The starting design is a 90-residue minibinder that lays two helices against its target, a DUF1330 domain-containing protein from Pseudomonadota.

Target: MSAYVIMFRDSTHDPEGLKTYAELALRAPSAKIELVASSKLGRHRVLEGDTIEAAVILRFPEWEDALEWYESPEYQAARKHRLASGTFRAVLIEGMPAGAGE

Starting design: DESEIEYLKLLERQLIRRMYQLMYILRELKIELEELKKNNGANSPEVREAEKQIESVRKQTWKTFLALEYLDDEVEQEKKKKKKKKKKQQ

Modelled complex:
């Protein structure tokens, strides 16, 4: 079953740290990451709660693929810079099975 | 600094266009993969080649997306510098 990472960037206080994050995140295994939605490529509107700066939804073929990416040493090294540079929330959600009547 | 902001916005549009191109290519490759699985079998050389192409496009898409995230921060930094300069000159 597909799996989804939903990530919010709520605020940024160190843009240079996010540059470092982006450079290091390129080293992590990315062959199975599929970008499904991004507030950078489309619109966003906060329906409830505080403002956000950005949001992204990533899809992976399997739950384990998402964990292999997120828990990889390369991504974890990048993640330290992301978390030091701003306020983020992230969740991994297992997707629904494809419809049987395809 | 205004011309730098405009230059960064041009790069941003080019990256966004590249993202949509990659997403279209990925959609078409996934359709082809499903046809190859049905016609040639899931373990066929044709399916393995299509999977490699999909992985390559996913990597390119992620690289382009990370570049967009970096570029957005640069635009915000230049806007903040311009706002601070305007306040000092008042």
């Amino acid at each position: 079953m597909s799996a989804y990472v939903i990530m919010f960037r709520d605020s940024t206080h160190d843009p240079e740290g996010l540059k470092t994050y982006a450079e290091l995140a390129l080293r992590a295994p990315s062959a199975k990451i599929e970008l499904v939605a991004s507030s950078k490529l489309g619109r966003h509107r906060v329906l409830e709660g505080d403002t956000i700066e950005a949001a992204v939804i990533l899809r992976f073929p399997e739950w384990e693929d998402a964990l292999e990416w997120y828990e990889s040493p390369e991504y974890q090294a990048a993640r330290k810079h992301r978390l030091a540079s701003g306020t983020f929330r992230a969740v991994l959600i297992e997707g629904m099975p494809a419809g049987a009547g395809e | 600094d205004e011309s730098e902001i405009e230059y960064l916005k041009l790069l941003e549009r080019q990256l966004i266009r590249r993202m949509y191109q990659l997403m279209y290519i990925l959609r078409e490759l996934k359709i082809e993969l499903e046809e190859l699985k049905k016609n040639n079998g899931a373990n066929s050389p044709e399916v393995r080649e299509a999977e490699k192409q999909i992985e390559s496009v996913r990597k390119q898409t992620w690289k382009t997306f990370l570049a967009l995230e970096y570029l957005d921060d640069e635009v915000e930094q230049e806007k903040k510098k311009k706002k601070k300069k305007k306040k000092k000159q008042q």

All structures and binding outcomes here are computed, not measured in a laboratory.

The binder's second helix supplies most of the interface. Its Trp62, Phe65 and Leu66 cover a largely nonpolar target patch that includes Ala25, Leu26, Ile33 and Leu35. On either side, binder Arg58 pairs with target Glu34, and binder Glu69 and Asp72 pair with target Arg9. The first helix rests mainly on target Glu34, Lys40 and Leu41. Each candidate makes swaps in the incumbent, the best design so far.

Would you expect L66M to destabilise the binder–target complex?

Prediction: No, the complex is likely far more stable, and this candidate becomes the incumbent. Methionine touches target Ala25 and Leu26 as leucine did, while binder Trp62 gains a hydrogen bond to the backbone of Ala25. A flexible, unbranched chain may let the two helices settle together better.

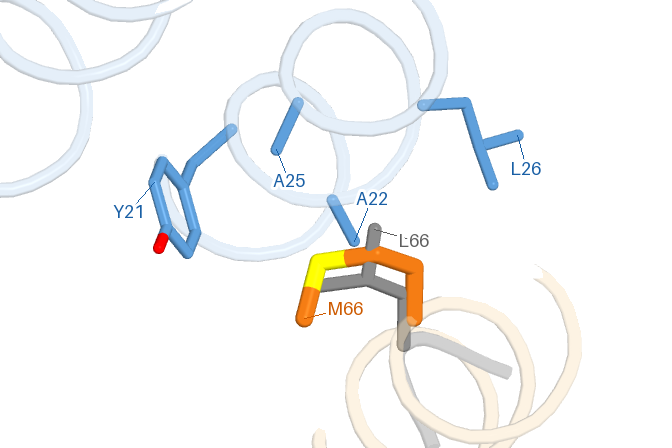
L66M beside target Tyr21, Ala22, Ala25 and Leu26, with the old side chain gray, the new one orange and target residues blue. Here and below, any dashes link polar atoms that lie close in one sampled model; some don't hold up in repeat predictions, and the text doesn't count them.

What happens to binding when the binder carries R58K+E69D?

Prediction: Binding probably deteriorates. Binder Arg58 lies along target residues Ala31 to Glu34, whereas lysine touches only Ala31, losing a backbone hydrogen bond and the salt bridge. Binder Asp69 pairs with target Lys40 instead of Arg9. Either swap could be responsible.

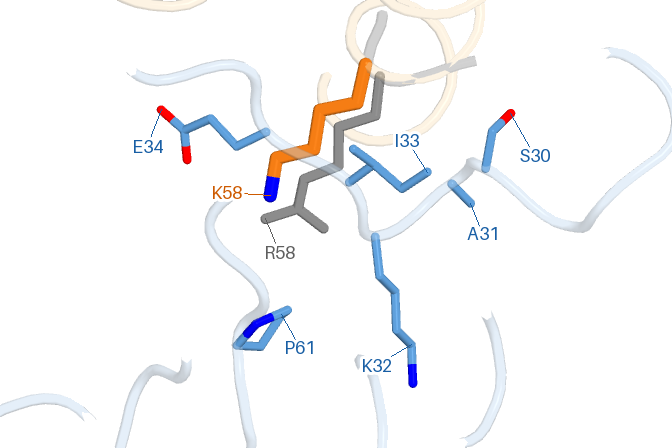
R58K beside target Ala31, Lys32, Ile33 and Glu34.

If the binder carried E74L+K80H, would its binding get stronger?

Prediction: No, it is expected to weaken. On the second helix, Leu74 rests against target Lys19, which glutamate only grazed, and His80 gives up lysine's faint contact with target Pro15. Removing an acid near a lysine may hurt, as may binder Arg58 losing its hydrogen bond, but the swaps cannot be separated.

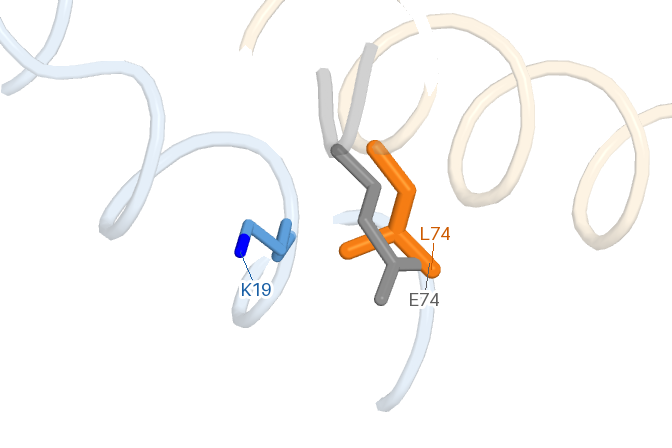
E74L beside target Lys19.

Rank E69D against the incumbent: which binds more strongly?

Prediction: The incumbent is predicted to bind more strongly. Aspartate, one carbon shorter, again trades target Arg9 for Lys40. Binder Asp73 picks up Arg9, apparently without making up the loss, so glutamate's reach seems to matter. This swap could explain the earlier paired result, leaving R58K's own effect unknown.

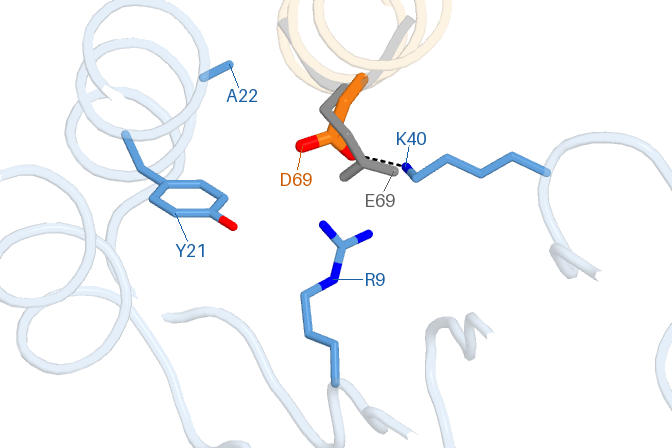
E69D with target Arg9, Tyr21, Ala22 and Lys40.

Would you expect K59R to destabilise the complex?

Prediction: No, the complex is likely stabilised, and the swap is kept. On the binder's second helix, arginine retains lysine's contact with target Ala31 and adds Ser30. Its broad, flat tip may cover this target loop better.

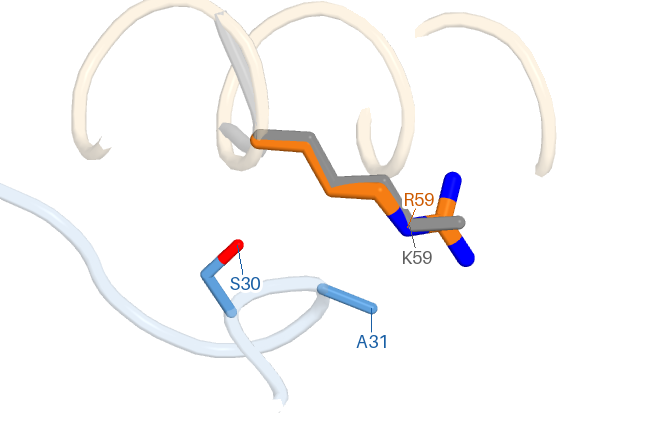
K59R beside target Ser30 and Ala31.

What happens to binding with I16V+M19Q?

Prediction: Binding probably stays level, so the incumbent remains. Both first-helix positions still touch target Leu41, and Gln19 also reaches target Leu35. This area seems to accept a smaller side chain and a more polar one together.

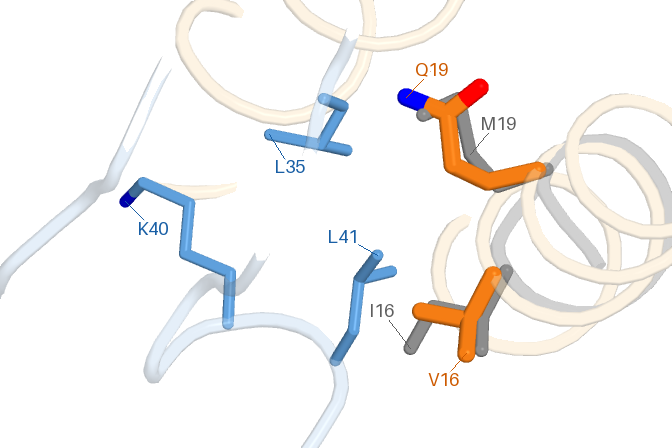
I16V+M19Q beside target Leu35, Lys40 and Leu41.

If the binder carried R58G+K80R, would it bind more tightly?

Prediction: No, modelled binding weakens greatly. Glycine forfeits all of Arg58's contacts, including the salt bridge to target Glu34 and the hydrogen bond to the backbone of target Ala31. Binder Arg80 gains a backbone hydrogen bond to target Thr12 and leans on Pro15. Losing Arg58 is the likelier cause, though it is not isolated here.

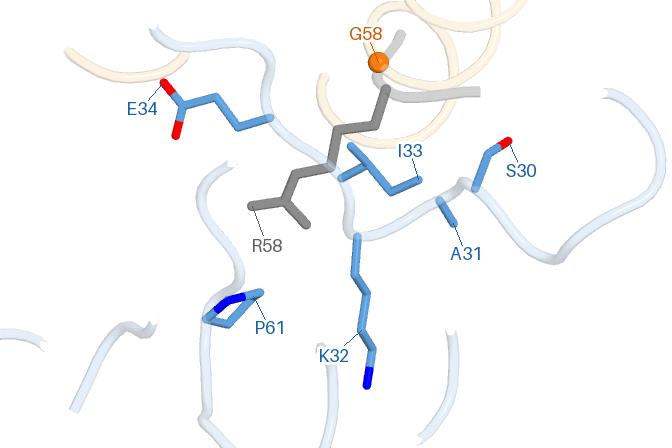
R58G beside the target stretch from Ser30 to Glu34.

Rank M23G against the incumbent: which binds more strongly?

Prediction: Neither; their computed binding looks equivalent, and the swap is not kept. Met23, on the binder's first helix, only brushes target Leu35 and Leu41, and glycine makes no lasting contact. The side chain apparently contributes little to the interface.

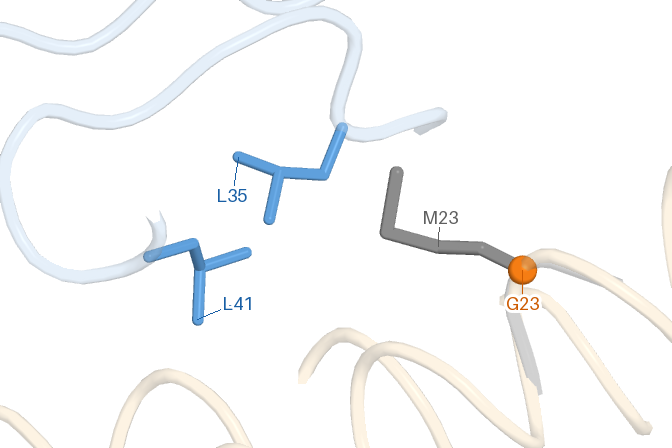
M23G near target Leu35 and Leu41.

Would you expect Y70T to destabilise the complex?

Prediction: Yes, the complex is likely destabilised. Binder Tyr70 spans Lys19, Ala22 and Glu23 on a target helix, while threonine reaches only Lys19. The smaller covered surface is a plausible cause, and threonine also suits helices less well.

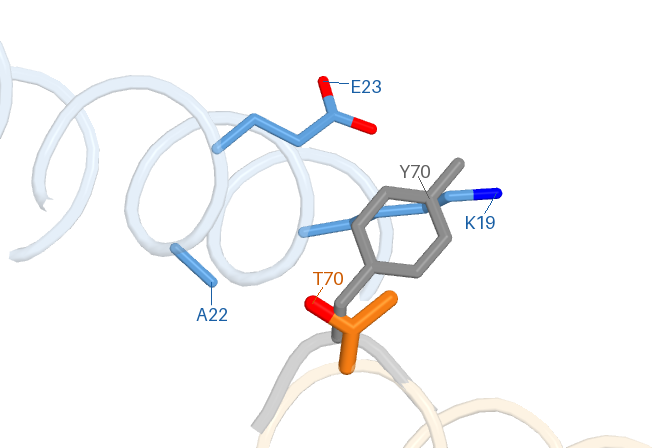
Y70T beside target Lys19, Ala22 and Glu23.

What happens to binding when the binder carries R58F?

Prediction: Binding probably deteriorates sharply. Phenylalanine touches target Ser30 and Ile33 but cannot supply arginine's salt bridge or hydrogen bond. Binder Leu26 and Lys30 also lose target Glu34. Bulk alone seems a poor substitute for polar anchoring.

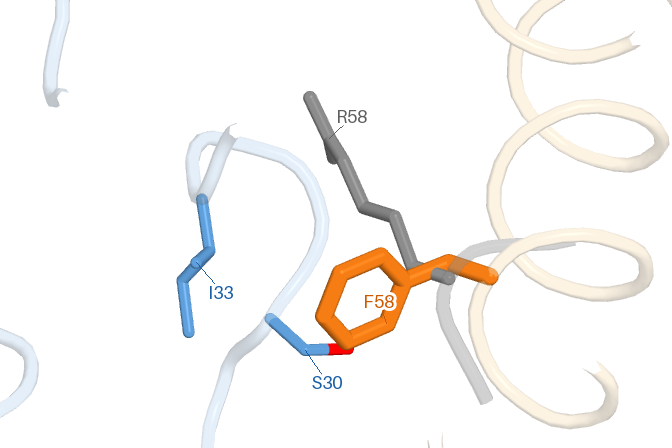
R58F beside target Ser30 and Ile33, with the old binder laid onto the new pose.

If the binder carried M66Y, would its binding get stronger?

Prediction: No, it is expected to become much weaker. Tyrosine keeps target Ala25 and Leu26 and adds Ala22, yet binder Leu26 and Lys30 part from target Glu34. The rigid, polar-tipped ring may fit this nonpolar spot only by shifting the binder.

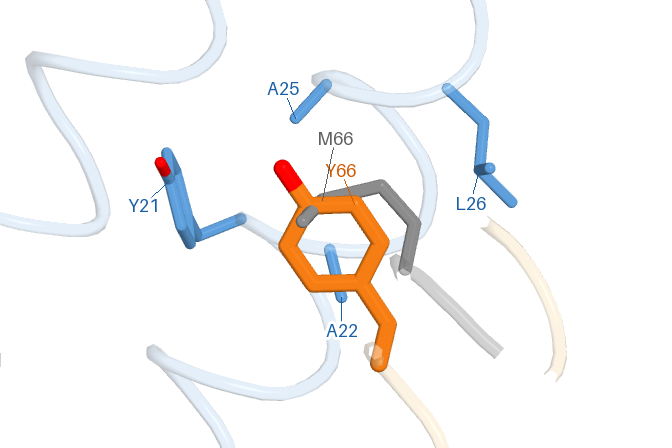
M66Y beside target Tyr21, Ala22, Ala25 and Leu26.

Rank E55M+M66I against the incumbent: which binds more strongly?

Prediction: The incumbent, by a wide computed margin. Binder Met55 keeps target Ala31 but loses glutamate's salt bridge to target Lys32. Ile66 touches target Ala22 in place of Ala25, and binder Trp62 loses its hydrogen bond. The lost charge and isoleucine's branching near the backbone are both possible causes.

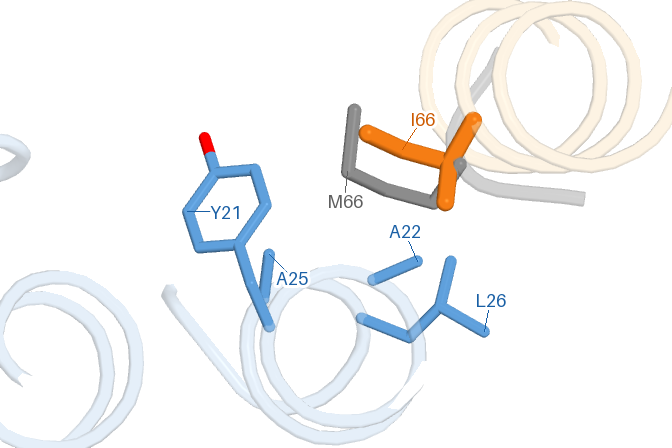
M66I beside target Tyr21, Ala22, Ala25 and Leu26.

Would you expect D73G+E76M to destabilise the complex?

Prediction: No, the complex is likely stabilised, and both swaps join the incumbent. Late in the second helix, Gly73 nearly abandons aspartate's contacts with target Pro15, Leu18 and Lys19. Met76 covers target Thr12, Pro15 and Leu18, where glutamate met only Pro15. This fairly nonpolar patch may prefer methionine to two acids, though neither swap can be credited alone.

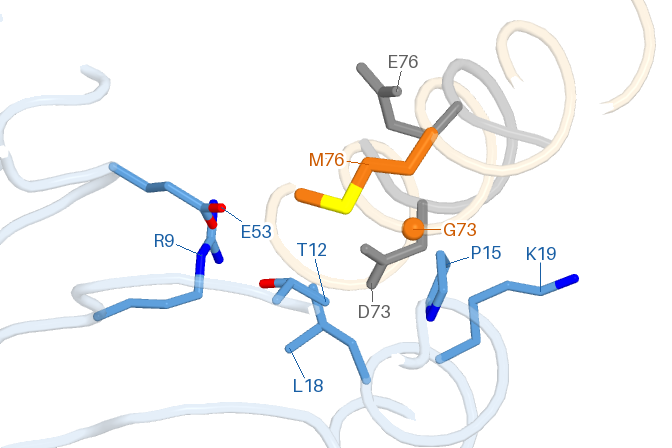
D73G+E76M beside target Thr12, Pro15, Leu18 and Lys19.

What happens to binding with D72E+G73A?

Prediction: Binding probably stays level, and the incumbent stands. Binder Glu72 preserves aspartate's salt bridges to target Arg9 and Lys40, suggesting that either acid can serve. Ala73 restores contact with target Pro15, Leu18 and Lys19, without a net gain for the pair.

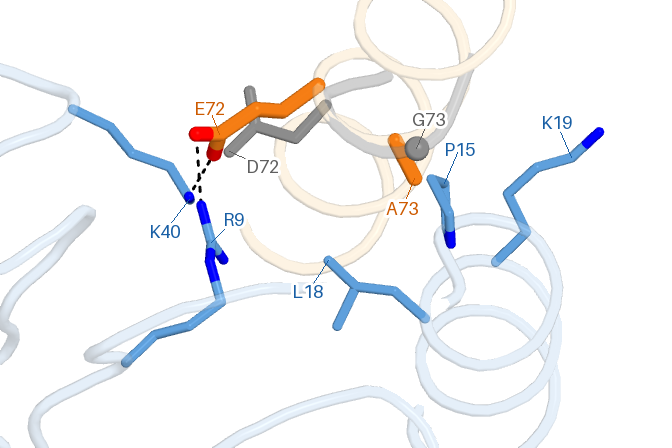
D72E+G73A with target Arg9, Pro15, Leu18, Lys19 and Lys40.

If the binder carried Y70K+M76T, would it bind more tightly?

Prediction: No, modelled binding weakens. Binder Lys70 gains a salt bridge to target Glu23 but loses Ala22, while Thr76 keeps target Pro15 and loses Thr12 and Leu18. Reduced packing at either position may outweigh the new charge pair.

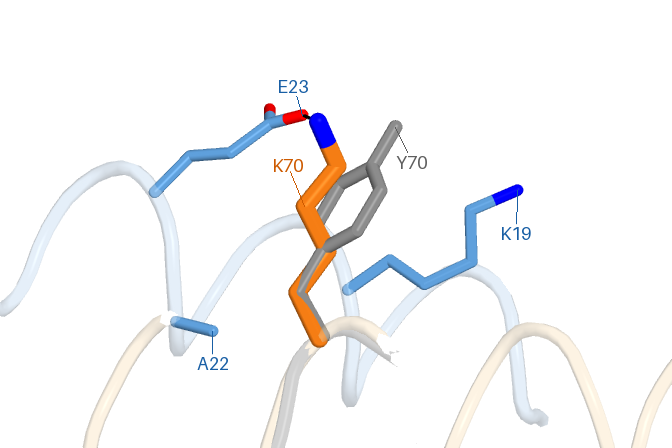
Y70K beside target Lys19, Ala22 and Glu23.

Rank M66F against the incumbent: which binds more strongly?

Prediction: The incumbent is predicted to be stronger. Both side chains touch target Tyr21, Ala22, Ala25 and Leu26, so local contacts do not explain the difference. Small losses elsewhere, such as binder Met19 leaving target Leu35, suggest that the stiff ring nudges the binder.

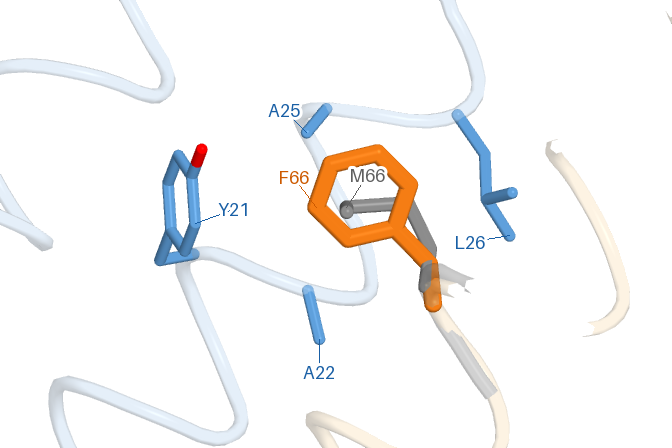
M66F beside target Tyr21, Ala22, Ala25 and Leu26.

The best design overall carries L66M+K59R+D73G+E76M. Its interface is modelled with confidence, and it is predicted to bind far better than the start.

Final design: DESEIEYLKLLERQLIRRMYQLMYILRELKIELEELKKNNGANSPEVREAEKQIESVRRQTWKTFMALEYLDGEVMQEKKKKKKKKKKQQ

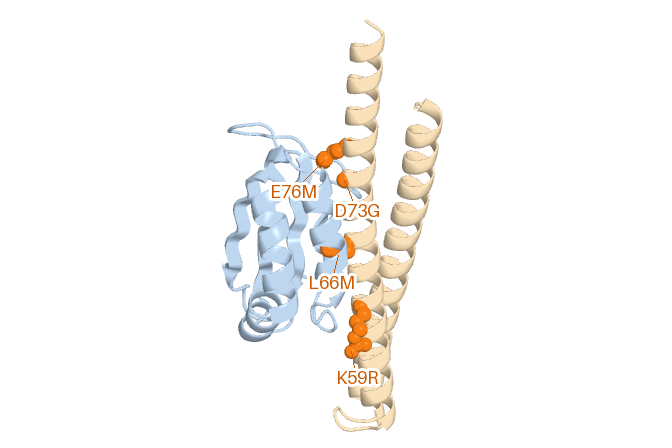
The whole final complex, with the target pale blue, the binder pale orange and side chains that differ from the start as orange spheres.

Against this target, the predictions favor a nonpolar centre on the binder's second helix, flanked by charged anchors. Position 66 does best with flexible methionine against target Ala25 and Leu26, alongside binder Trp62 and Phe65, which are never varied. The anchors are Arg58, holding target Glu34 and the adjacent loop, and Glu69, long enough to reach target Arg9. The predictions also favor arginine at binder position 59, tyrosine at 70, and Met76 together with a small residue at 73. Either acid seems acceptable at 72, facing target Arg9 and Lys40.

Binder positions 16, 19 and 23 appear tolerant of the swaps tried. The predictions argue against branched or aromatic residues at 66, against replacing Arg58, and against shortening the side chains at 69 or 70.